A nanobody against a Paramecium ACB domain protein, one design at a time

The target is the ACB domain-containing protein from Paramecium, and the sequence shown may be only one domain of it. The binder is a nanobody, a small single-domain antibody. Residues are numbered straight along each chain as shown, not by an antibody numbering scheme.

Target sequence: MSTVQERFDLVQKFIKSGNTGGKELDNSQKLQLYALFKQISEGPCKGSAPSKLKVVERAKYDAWKKLGSISKEKAQEQYIKVIEGVWPKWNEKAKL
Starting nanobody: QVQLQESGGGLVQSGGSLRLSCAASRNASTSVGSGWYRQAPGNQRELVASINSAGITNYVDSVKGRFTISRDIAENTVYLQMNSLNPEDTAVYYCKGYFYIDGMFFSYWGKGTQVTVSS

A model of the two together, with the target as the first chain:
């Protein structure tokens, strides 16, 4: 039986292997994964929003802030679901 | 952050060979994948060949058997050996590197190198 933490670790191994078949994430997907990873590693977003003139930094802040107070486990589940939507067979590839 | 630099392009006769190189900056870590793309005038940039960190390669049908992608991990360099070139291979060739650092996906393009195949 695999815990959410164990499945998240396998997803990380899959990504690091580069065994993605050349498929690319779009910017929205990258931003969503960034925000979820920050929630997992650091918890809910804290601090004030960066200037809107810092477009990339503001987008990162807004995406992370939007997650609110979801738990680490829920953030891991959402991260895995994003990866599954792009690479449905990721789990088979992670076991190589 | 990471800079990619292509080299090895030029003018070559039909049937000839060229070897393209794509060097990553000294600040680059091992990528999770790399690819060569090409863009002929009036066309969209298209994938030619890719290689991942496990060494698995993919090729577009039009170059299979003629082109070989490889890499030298110690030198942070990806190669494209192009044999049996024909005029339809004329294009600007770009390398692209894919990176995963601290939960974030990055990709970088090189500046491109011109390959011209004369009849």
């Amino acid at each position: 039986m695999s815990t959410v933490q164990e499945r998240f670790d396998l997803v990380q191994k899959f990504i690091k292997s580069g065994n993605t078949g050349g498929k690319e994430l779009d910017n929205s997907q990258k931003l969503q994964l960034y925000a979820l990873f920050k929630q997992i590693s650091e918890g809910p977003c804290k601090g004030s929003a960066p200037s809107k003139l810092k477009v990339v930094e503001r987008a990162k802040y807004d995406a992370w802030k939007k997650l609110g107070s979801i738990s680490k486990e829920k953030a891991q589940e959402q991260y895995i679901k994003v990866i599954e939507g792009v690479w449905p067979k990721w789990n088979e590839k992670a076991k190589l | 952050q990471v800079q990619l630099q292509e080299s090895g392009g030029g003018l070559v006769q039909s049937g000839g060979s060229l070897r393209l190189s794509c060097a990553a900056s000294r600040n680059a870590s091992t990528s999770v994948g790399s690819g060569w793309y090409r863009q002929a005038p009036g066309n969209q940039r298209e994938l030619v060949a890719s290689i991942n960190s496990a060494g698995i390669t993919n090729y577009v049908d039009s170059v299979k058997g003629r082109f070989t992608i490889s890499r030298d991990i110690a030198e942070n360099t990806v190669y494209l050996q192009m044999n049996s070139l024909n005029p339809e291979d004329t294009a600007v060739y770009y390398c692209k590197g894919y990176f995963y650092i601290d939960g974030m996906f990055f990709s970088y393009w090189g500046k491109g190198t011109q390959v011209t195949v004369s009849s």

Every structure and every outcome here is computed by a structure prediction model, and no assay has tested any of the binding.

1. The first design changes the starting nanobody by one mutation, phenylalanine 105 to isoleucine. Assuming the binder acquires it, the complex with the target is predicted to be less stable. Position 105 is in CDR3, the longest of the binding loops. In the starting nanobody, Phe105 presses against the target's Ile15, Leu25, Lys30 and Leu33, a largely greasy patch. With Ile105 the model finds no placement it trusts, so there are no new contacts to compare. Isoleucine is still nonpolar but lacks the aromatic ring, and losing that flat surface may be part of the cost. The starting nanobody remains the current lead.

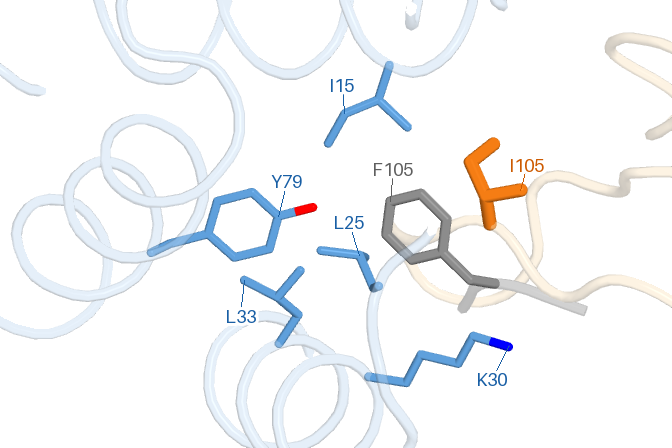
Phenylalanine 105 to isoleucine, with the old side chain in gray, the new one in orange and the target's Ile15, Leu25, Lys30, Leu33 and Tyr79 in blue. Only one of the repeated predictions is pictured each time, with dashes for its possible hydrogen bonds; only those that persist from model to model count as bonds in the text.

2. Next comes alanine 54 to leucine, in CDR2. The Leu54 variant of the binder gains affinity, according to the prediction. Ala54 sits at the edge of the interface, with only marginal contact to the target's Ser17. Leu54 lies firmly against that same serine, and the neighboring Ser53 of the binder picks up a backbone-to-backbone hydrogen bond with Ser17. A likely reason is size: leucine offers more nonpolar surface than alanine's single methyl group. This design becomes the current lead, and Leu54 is carried forward.

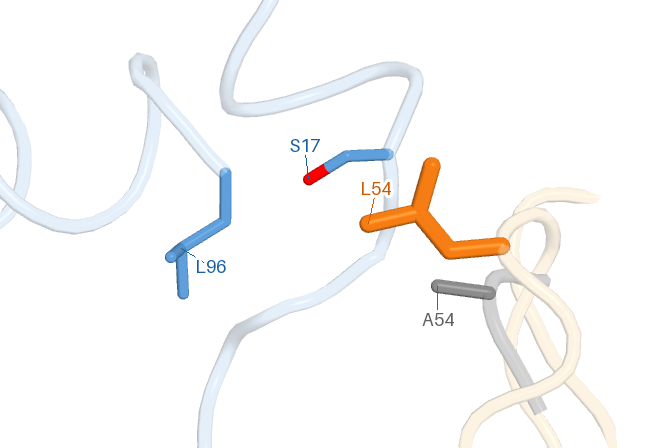
Alanine 54 to leucine, shown with the target's Ser17 and Leu96.

3. Tyrosine 100 to phenylalanine removes a single hydroxyl group from CDR3. As a result, predicted affinity toward the target is lost, and by a large margin. In the current lead, Tyr100 hydrogen-bonds to the target's Gln12 and Tyr79 and rests against Gln12, Ile15 and Lys16. The model cannot settle on a pose for the Phe100 variant, so its contacts can't be read. Phenylalanine keeps the ring but cannot make the hydroxyl's hydrogen bonds, which probably matters here. The current lead stays as it was.

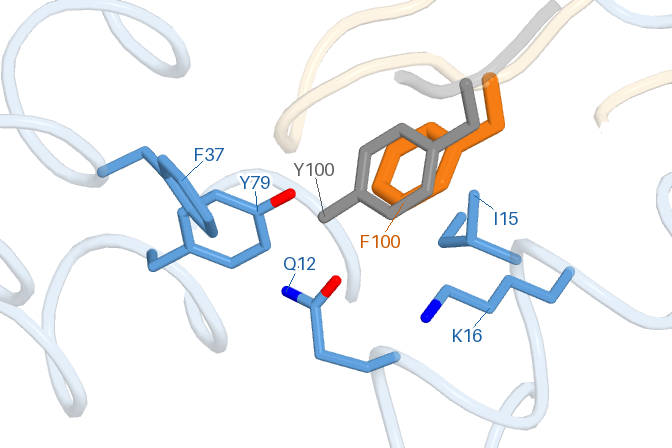
Tyrosine 100 to phenylalanine, shown with the target's Gln12, Ile15, Lys16, Phe37 and Tyr79.

4. Aspartate 102 to glycine strips a charged side chain from CDR3. Per the run, it appears to be neutral for predicted binding. Asp102 has only a glancing contact with the target's Phe37, and Gly102 has much the same. The one other change is at the binder's Ser53, whose side chain gives up a hydrogen bond to the backbone of the target's Ser17 but still lies against that residue. An acid with no basic partner on the target is probably contributing little, so little is lost with it. The design is not carried forward.

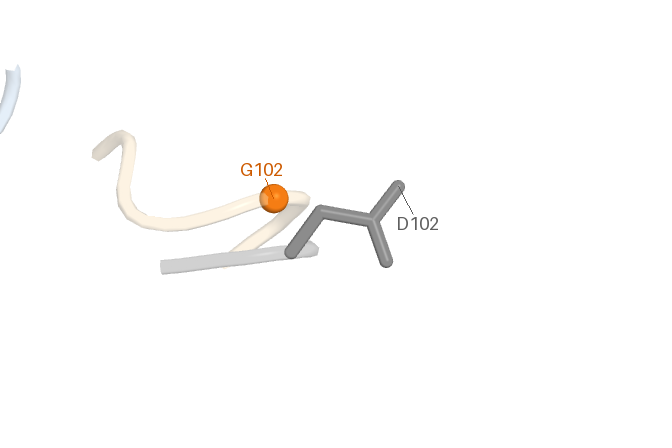
Aspartate 102 to glycine, where no target residue is close enough to be drawn.

5. Position 100 comes up again, this time as tyrosine 100 to leucine. Assuming the binder acquires this mutation, the complex is predicted to be far less stable. The side chain being replaced is the same Tyr100 that bonds to the target's Gln12 and Tyr79 and covers Gln12, Ile15 and Lys16. Once more the model offers no trustworthy pose for the variant. Leucine has neither the ring nor the hydroxyl, so it can replace only part of the greasy contact and none of the hydrogen bonding. The current lead is unchanged.

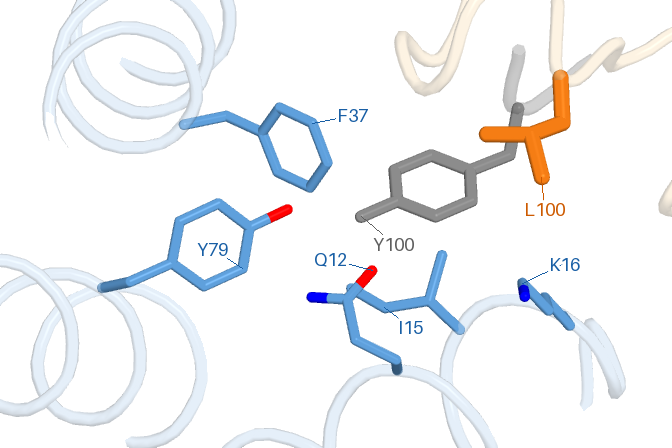
Tyrosine 100 to leucine, with the variant laid onto the earlier design's pose beside the target's Gln12, Ile15, Lys16, Phe37 and Tyr79.

6. Tyrosine 98 to aspartate puts a small acid into CDR3 in place of a large aromatic. The Asp98 variant of the binder keeps its affinity, as far as the prediction can tell. Tyr98 hydrogen-bonds to the target's Glu24 and lies against it, whereas Asp98 has no lasting contact with the target. Losing that contact without a penalty suggests that it was worth little in this design, though the contacts don't show why. The current lead stays in place.

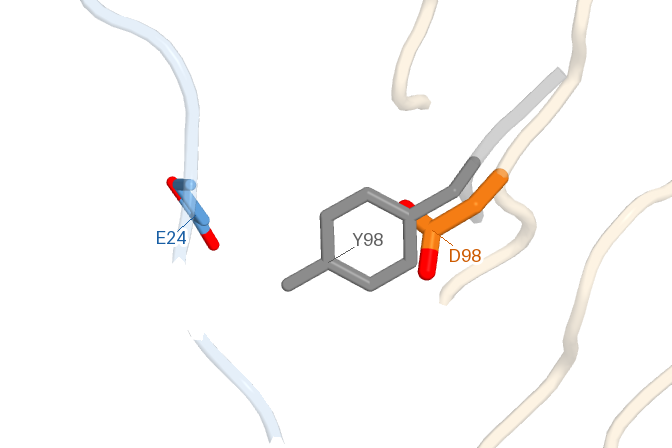
Tyrosine 98 to aspartate, shown with the target's Glu24.

7. Two mutations arrive together here: glycine 33 to tyrosine in CDR1 and phenylalanine 105 to leucine in CDR3. As a result of the pair, predicted affinity toward the target is gained. Gly33 touches nothing on the target, while Tyr33 lies over Gly21 and Gly22. At position 105, the contacts with Ile15, Leu25, Lys30 and Leu33 give way to contacts with Thr20 and Trp87. Elsewhere on the binder, Val32 now reaches Gly18, Asn52 hydrogen-bonds to Asn19, and Tyr98 trades its packing against Glu24 for a hydrogen bond to the backbone of Gly22. An aromatic ring over bare glycines is a plausible source of new contact, but the two mutations were not separated, so neither can claim the gain. Both are carried forward in the new current lead.

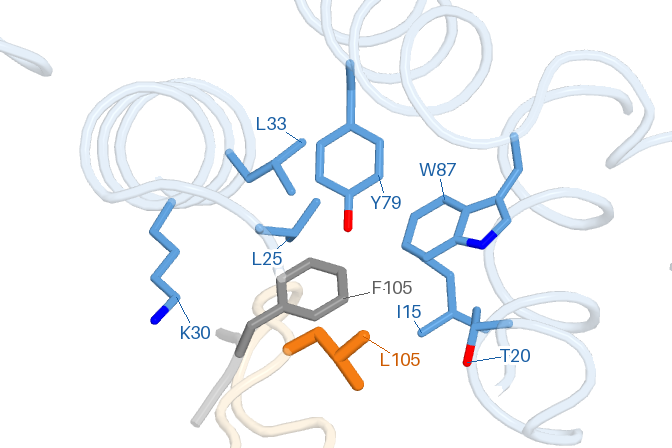
Phenylalanine 105 to leucine, shown with the target's Ile15, Thr20, Leu25, Lys30, Leu33, Tyr79 and Trp87.

8. Serine 29 to proline alters CDR1 away from the target. Per the run, it appears to be neutral for predicted binding. Neither Ser29 nor Pro29 makes any lasting contact with the target, and nothing else at the interface shifts. A residue this remote has little direct way to influence binding, which fits the result. The current lead is kept.

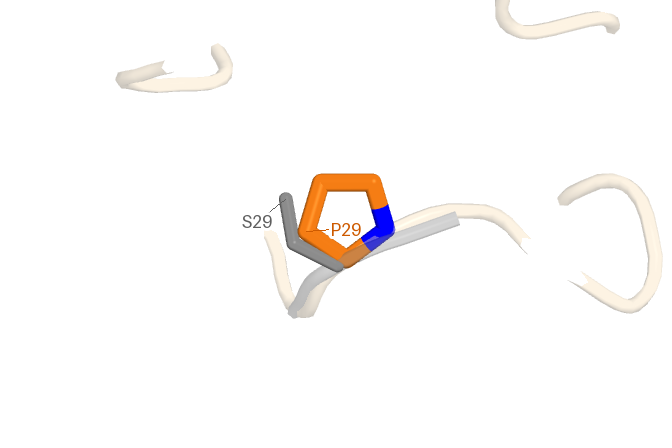
Serine 29 to proline, where no target residue is close enough to be drawn.

9. Tyrosine 100 to phenylalanine returns, now in the improved background. Assuming the binder acquires it, the complex is predicted to be less stable. This time the pose holds, and the comparison is clean. Phe100 still covers the target's Gln12, Ile15 and Lys16 just as Tyr100 does, but the hydrogen bonds to Gln12 and Tyr79 are gone. Since the packing survives, the missing hydroxyl is the most likely cause of the loss. The current lead keeps its tyrosine.

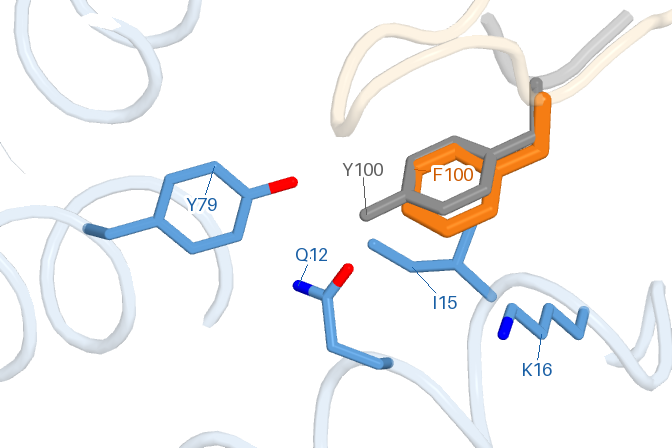
Tyrosine 100 to phenylalanine in the newer background, shown with the target's Gln12, Ile15, Lys16 and Tyr79.

10. Tyrosine 98 to aspartate is also tried again in this background. The Asp98 variant now gains affinity, according to the prediction. Tyr98 had been lying against the target's Gly22 and hydrogen-bonding to its backbone, while Asp98 only grazes Thr20, Gly22 and Lys23. The binder's Lys96 seems to step in, with a side-chain hydrogen bond to the backbone of Gly22 and closer packing on Glu24, and Leu105 adds contact with Ile15. Against that, Asn52 loses its hydrogen bond to Asn19 and Ser107 loses one to Glu24. Perhaps the smaller side chain gives Lys96 more room, but the contacts don't prove it. Asp98 joins the current lead.

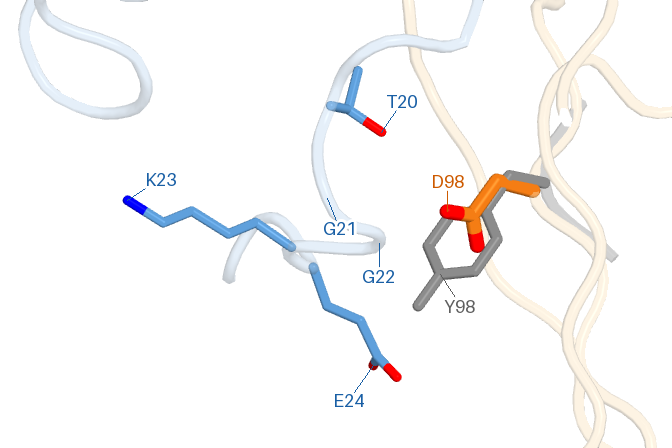
Tyrosine 98 to aspartate in the newer background, shown with the target's Thr20, Gly21, Gly22, Lys23 and Glu24.

11. Tyrosine 33 to lysine swaps an aromatic for a positive charge in CDR1. As a result, predicted affinity toward the target is lost, and heavily. Tyr33 rests on the target's Gly21 and Gly22, while Lys33 manages only a hydrogen bond to the backbone of Gly21. The binder's Lys96 also loses its hydrogen bond to Gly22 and its packing on Glu24. New contacts from Leu54 to Leu96, Asp102 to Tyr34 and Met104 to Lys30 do not make up for this. Lysine finds no acidic partner here, and its slender chain is probably a poor substitute for a broad ring over glycine. The current lead keeps Tyr33.

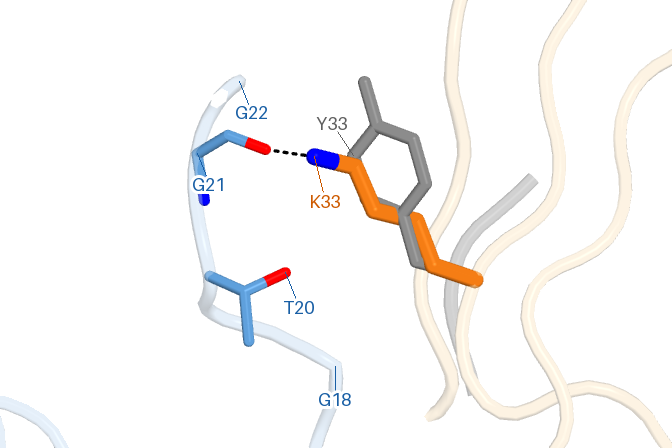
Tyrosine 33 to lysine, shown with the target's Gly18, Thr20, Gly21 and Gly22.

12. Serine 53 to asparagine exchanges one small polar residue in CDR2 for a slightly larger one. Per the run, it appears to be neutral for predicted binding. Both side chains hydrogen-bond to the backbone of the target's Lys16, and both residues keep the backbone-to-backbone bond with Ser17. Asn53 gives up a side-chain bond to the Ser17 backbone but packs against that residue instead. Leu54 also reaches Asn19, and Tyr100 packs on Gln12. Similar polarity and a mostly preserved bonding pattern fit the even result. The mutation is not carried forward.

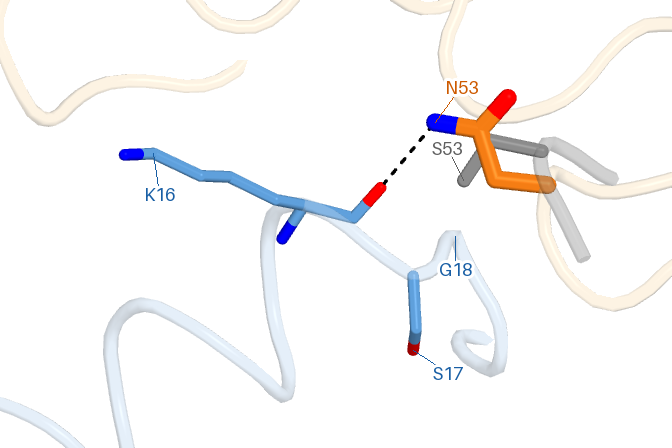
Serine 53 to asparagine, shown with the target's Lys16, Ser17 and Gly18.

13. Valine 32 to serine makes a nonpolar CDR1 position polar. Assuming the binder acquires it, the complex is predicted to be less stable. Val32 packs against the target's Lys16 and Gly18. Ser32 replaces that with a hydrogen bond to the backbone of Lys16, while Asp102 loses touch with Phe37 and Met104 with Leu33. The new hydrogen bond apparently does not repay the lost nonpolar contact. The current lead stays.

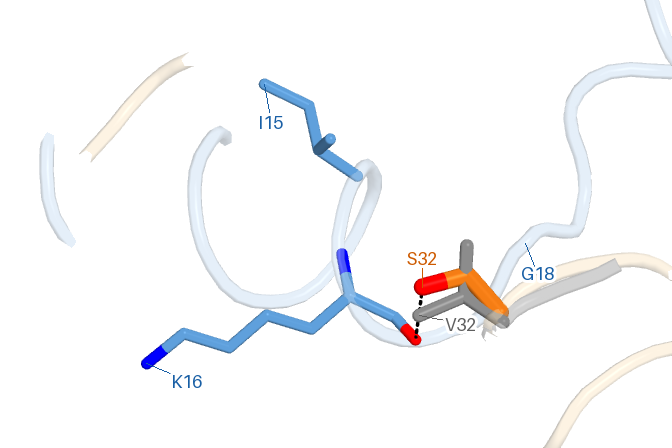
Valine 32 to serine, shown with the target's Ile15, Lys16 and Gly18.

14. Asparagine 52 to glycine removes a whole side chain from CDR2. The Gly52 variant of the binder loses affinity, according to the prediction. Asn52 sits against the target's Gly18, whereas Gly52 has only a faint contact with Ser17. With no side chain, glycine has little to offer the surface, which probably explains the loss. The current lead keeps its asparagine.

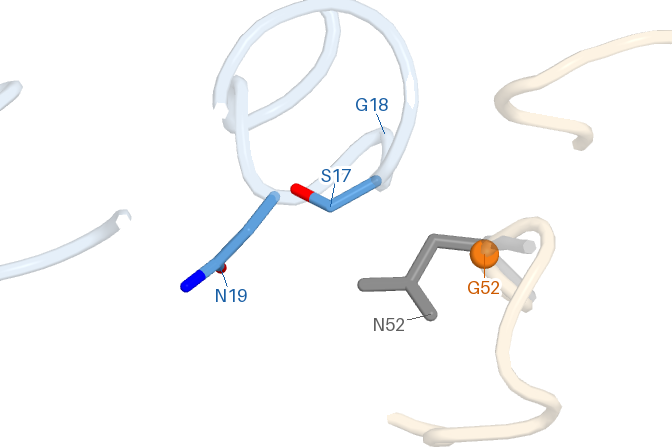
Asparagine 52 to glycine, shown with the target's Ser17, Gly18 and Asn19.

15. Serine 107 to aspartate adds a negative charge near the end of CDR3. As a result, predicted affinity toward the target is lost. Ser107 packs against the target's Glu24. Asp107 stays against it too, but now two negative charges sit close together. The new side chain also forms a salt bridge with the target's Lys30, yet the design still fares worse, so repulsion from Glu24 may outweigh that attraction. The current lead keeps Ser107.

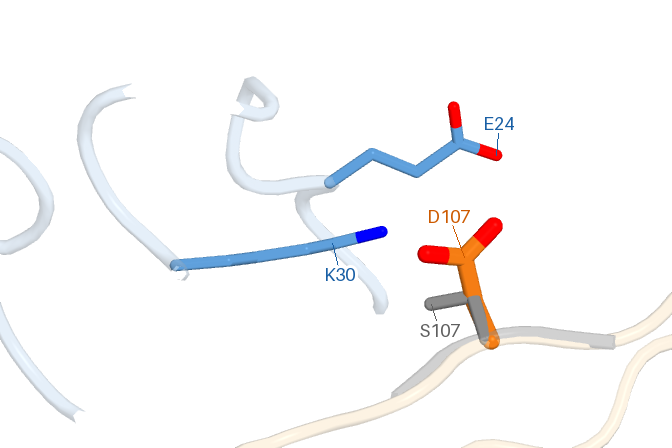
Serine 107 to aspartate, shown with the target's Glu24 and Lys30.

16. Phenylalanine 106 to leucine trims an aromatic in CDR3 to a smaller nonpolar side chain. Per the run, it appears to boost predicted binding. Phe106 has no lasting contact with the target, while Leu106 packs against Lys30. Met104 also gains contact with Lys30, and Asp102 moves from Phe37 to Tyr34. The more compact leucine may simply fit better beside the long lysine chain. Leu106 is carried forward.

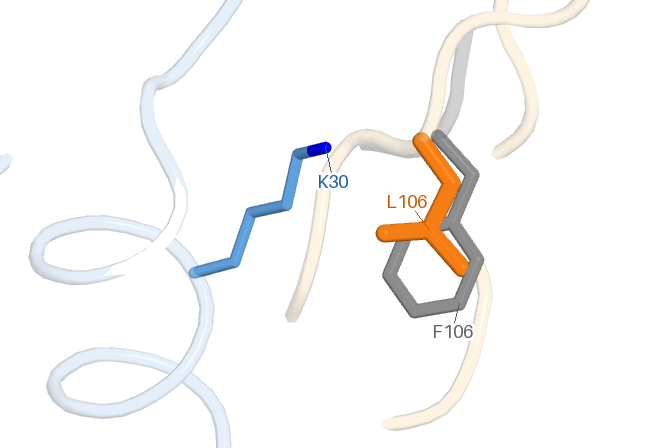
Phenylalanine 106 to leucine, shown with the target's Lys30.

This last design is the best overall. It carries Tyr33, Leu54, Asp98, Leu105 and Leu106, is predicted to bind far better than the starting nanobody, and has a confidently modelled interface.

Final nanobody: QVQLQESGGGLVQSGGSLRLSCAASRNASTSVYSGWYRQAPGNQRELVASINSLGITNYVDSVKGRFTISRDIAENTVYLQMNSLNPEDTAVYYCKGDFYIDGMLLSYWGKGTQVTVSS

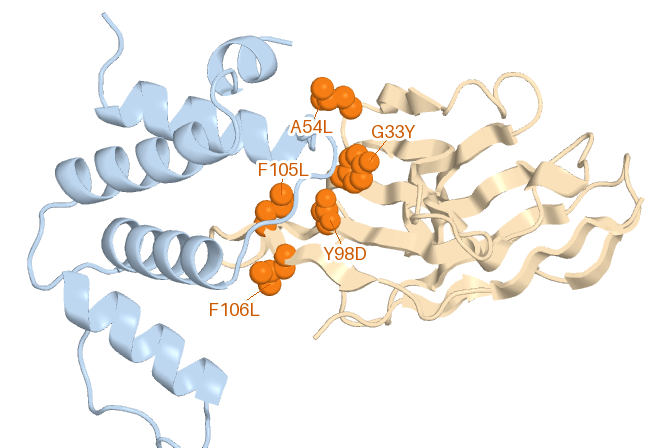
The whole final complex, with the target in pale blue, the binder in pale orange and the side chains that differ from the start as orange spheres.

What does this target want from a binder? The predictions favor, above all, a tyrosine at position 100. It needs both its ring, for Ile15 and Lys16, and its hydroxyl, for hydrogen bonding to Gln12; phenylalanine loses out in both backgrounds, and leucine fares badly too.

Around the target's stretch from Lys16 to Gly22, they favor close-fitting CDR1 and CDR2 side chains: nonpolar valine at 32, asparagine rather than glycine at 52, a small polar residue at 53 (serine or asparagine) and leucine at 54. At 33, tyrosine is strongly preferred to lysine, though its advantage over the original glycine was never tested alone.

In CDR3, leucine at 106 is favored beside Lys30. Leucine at 105 belongs to a winning pair, so its own share is unknown; isoleucine did worse than phenylalanine there, but in the starting background. Aspartate at 98 helps only in the later background. Near Glu24, the binder's Lys96 forms a salt bridge that makes good chemical sense, although no mutation tested it, while an added acid at 107 is best avoided. Positions 29 and 102 tolerated the changes tried, so they look like poor places to seek large gains.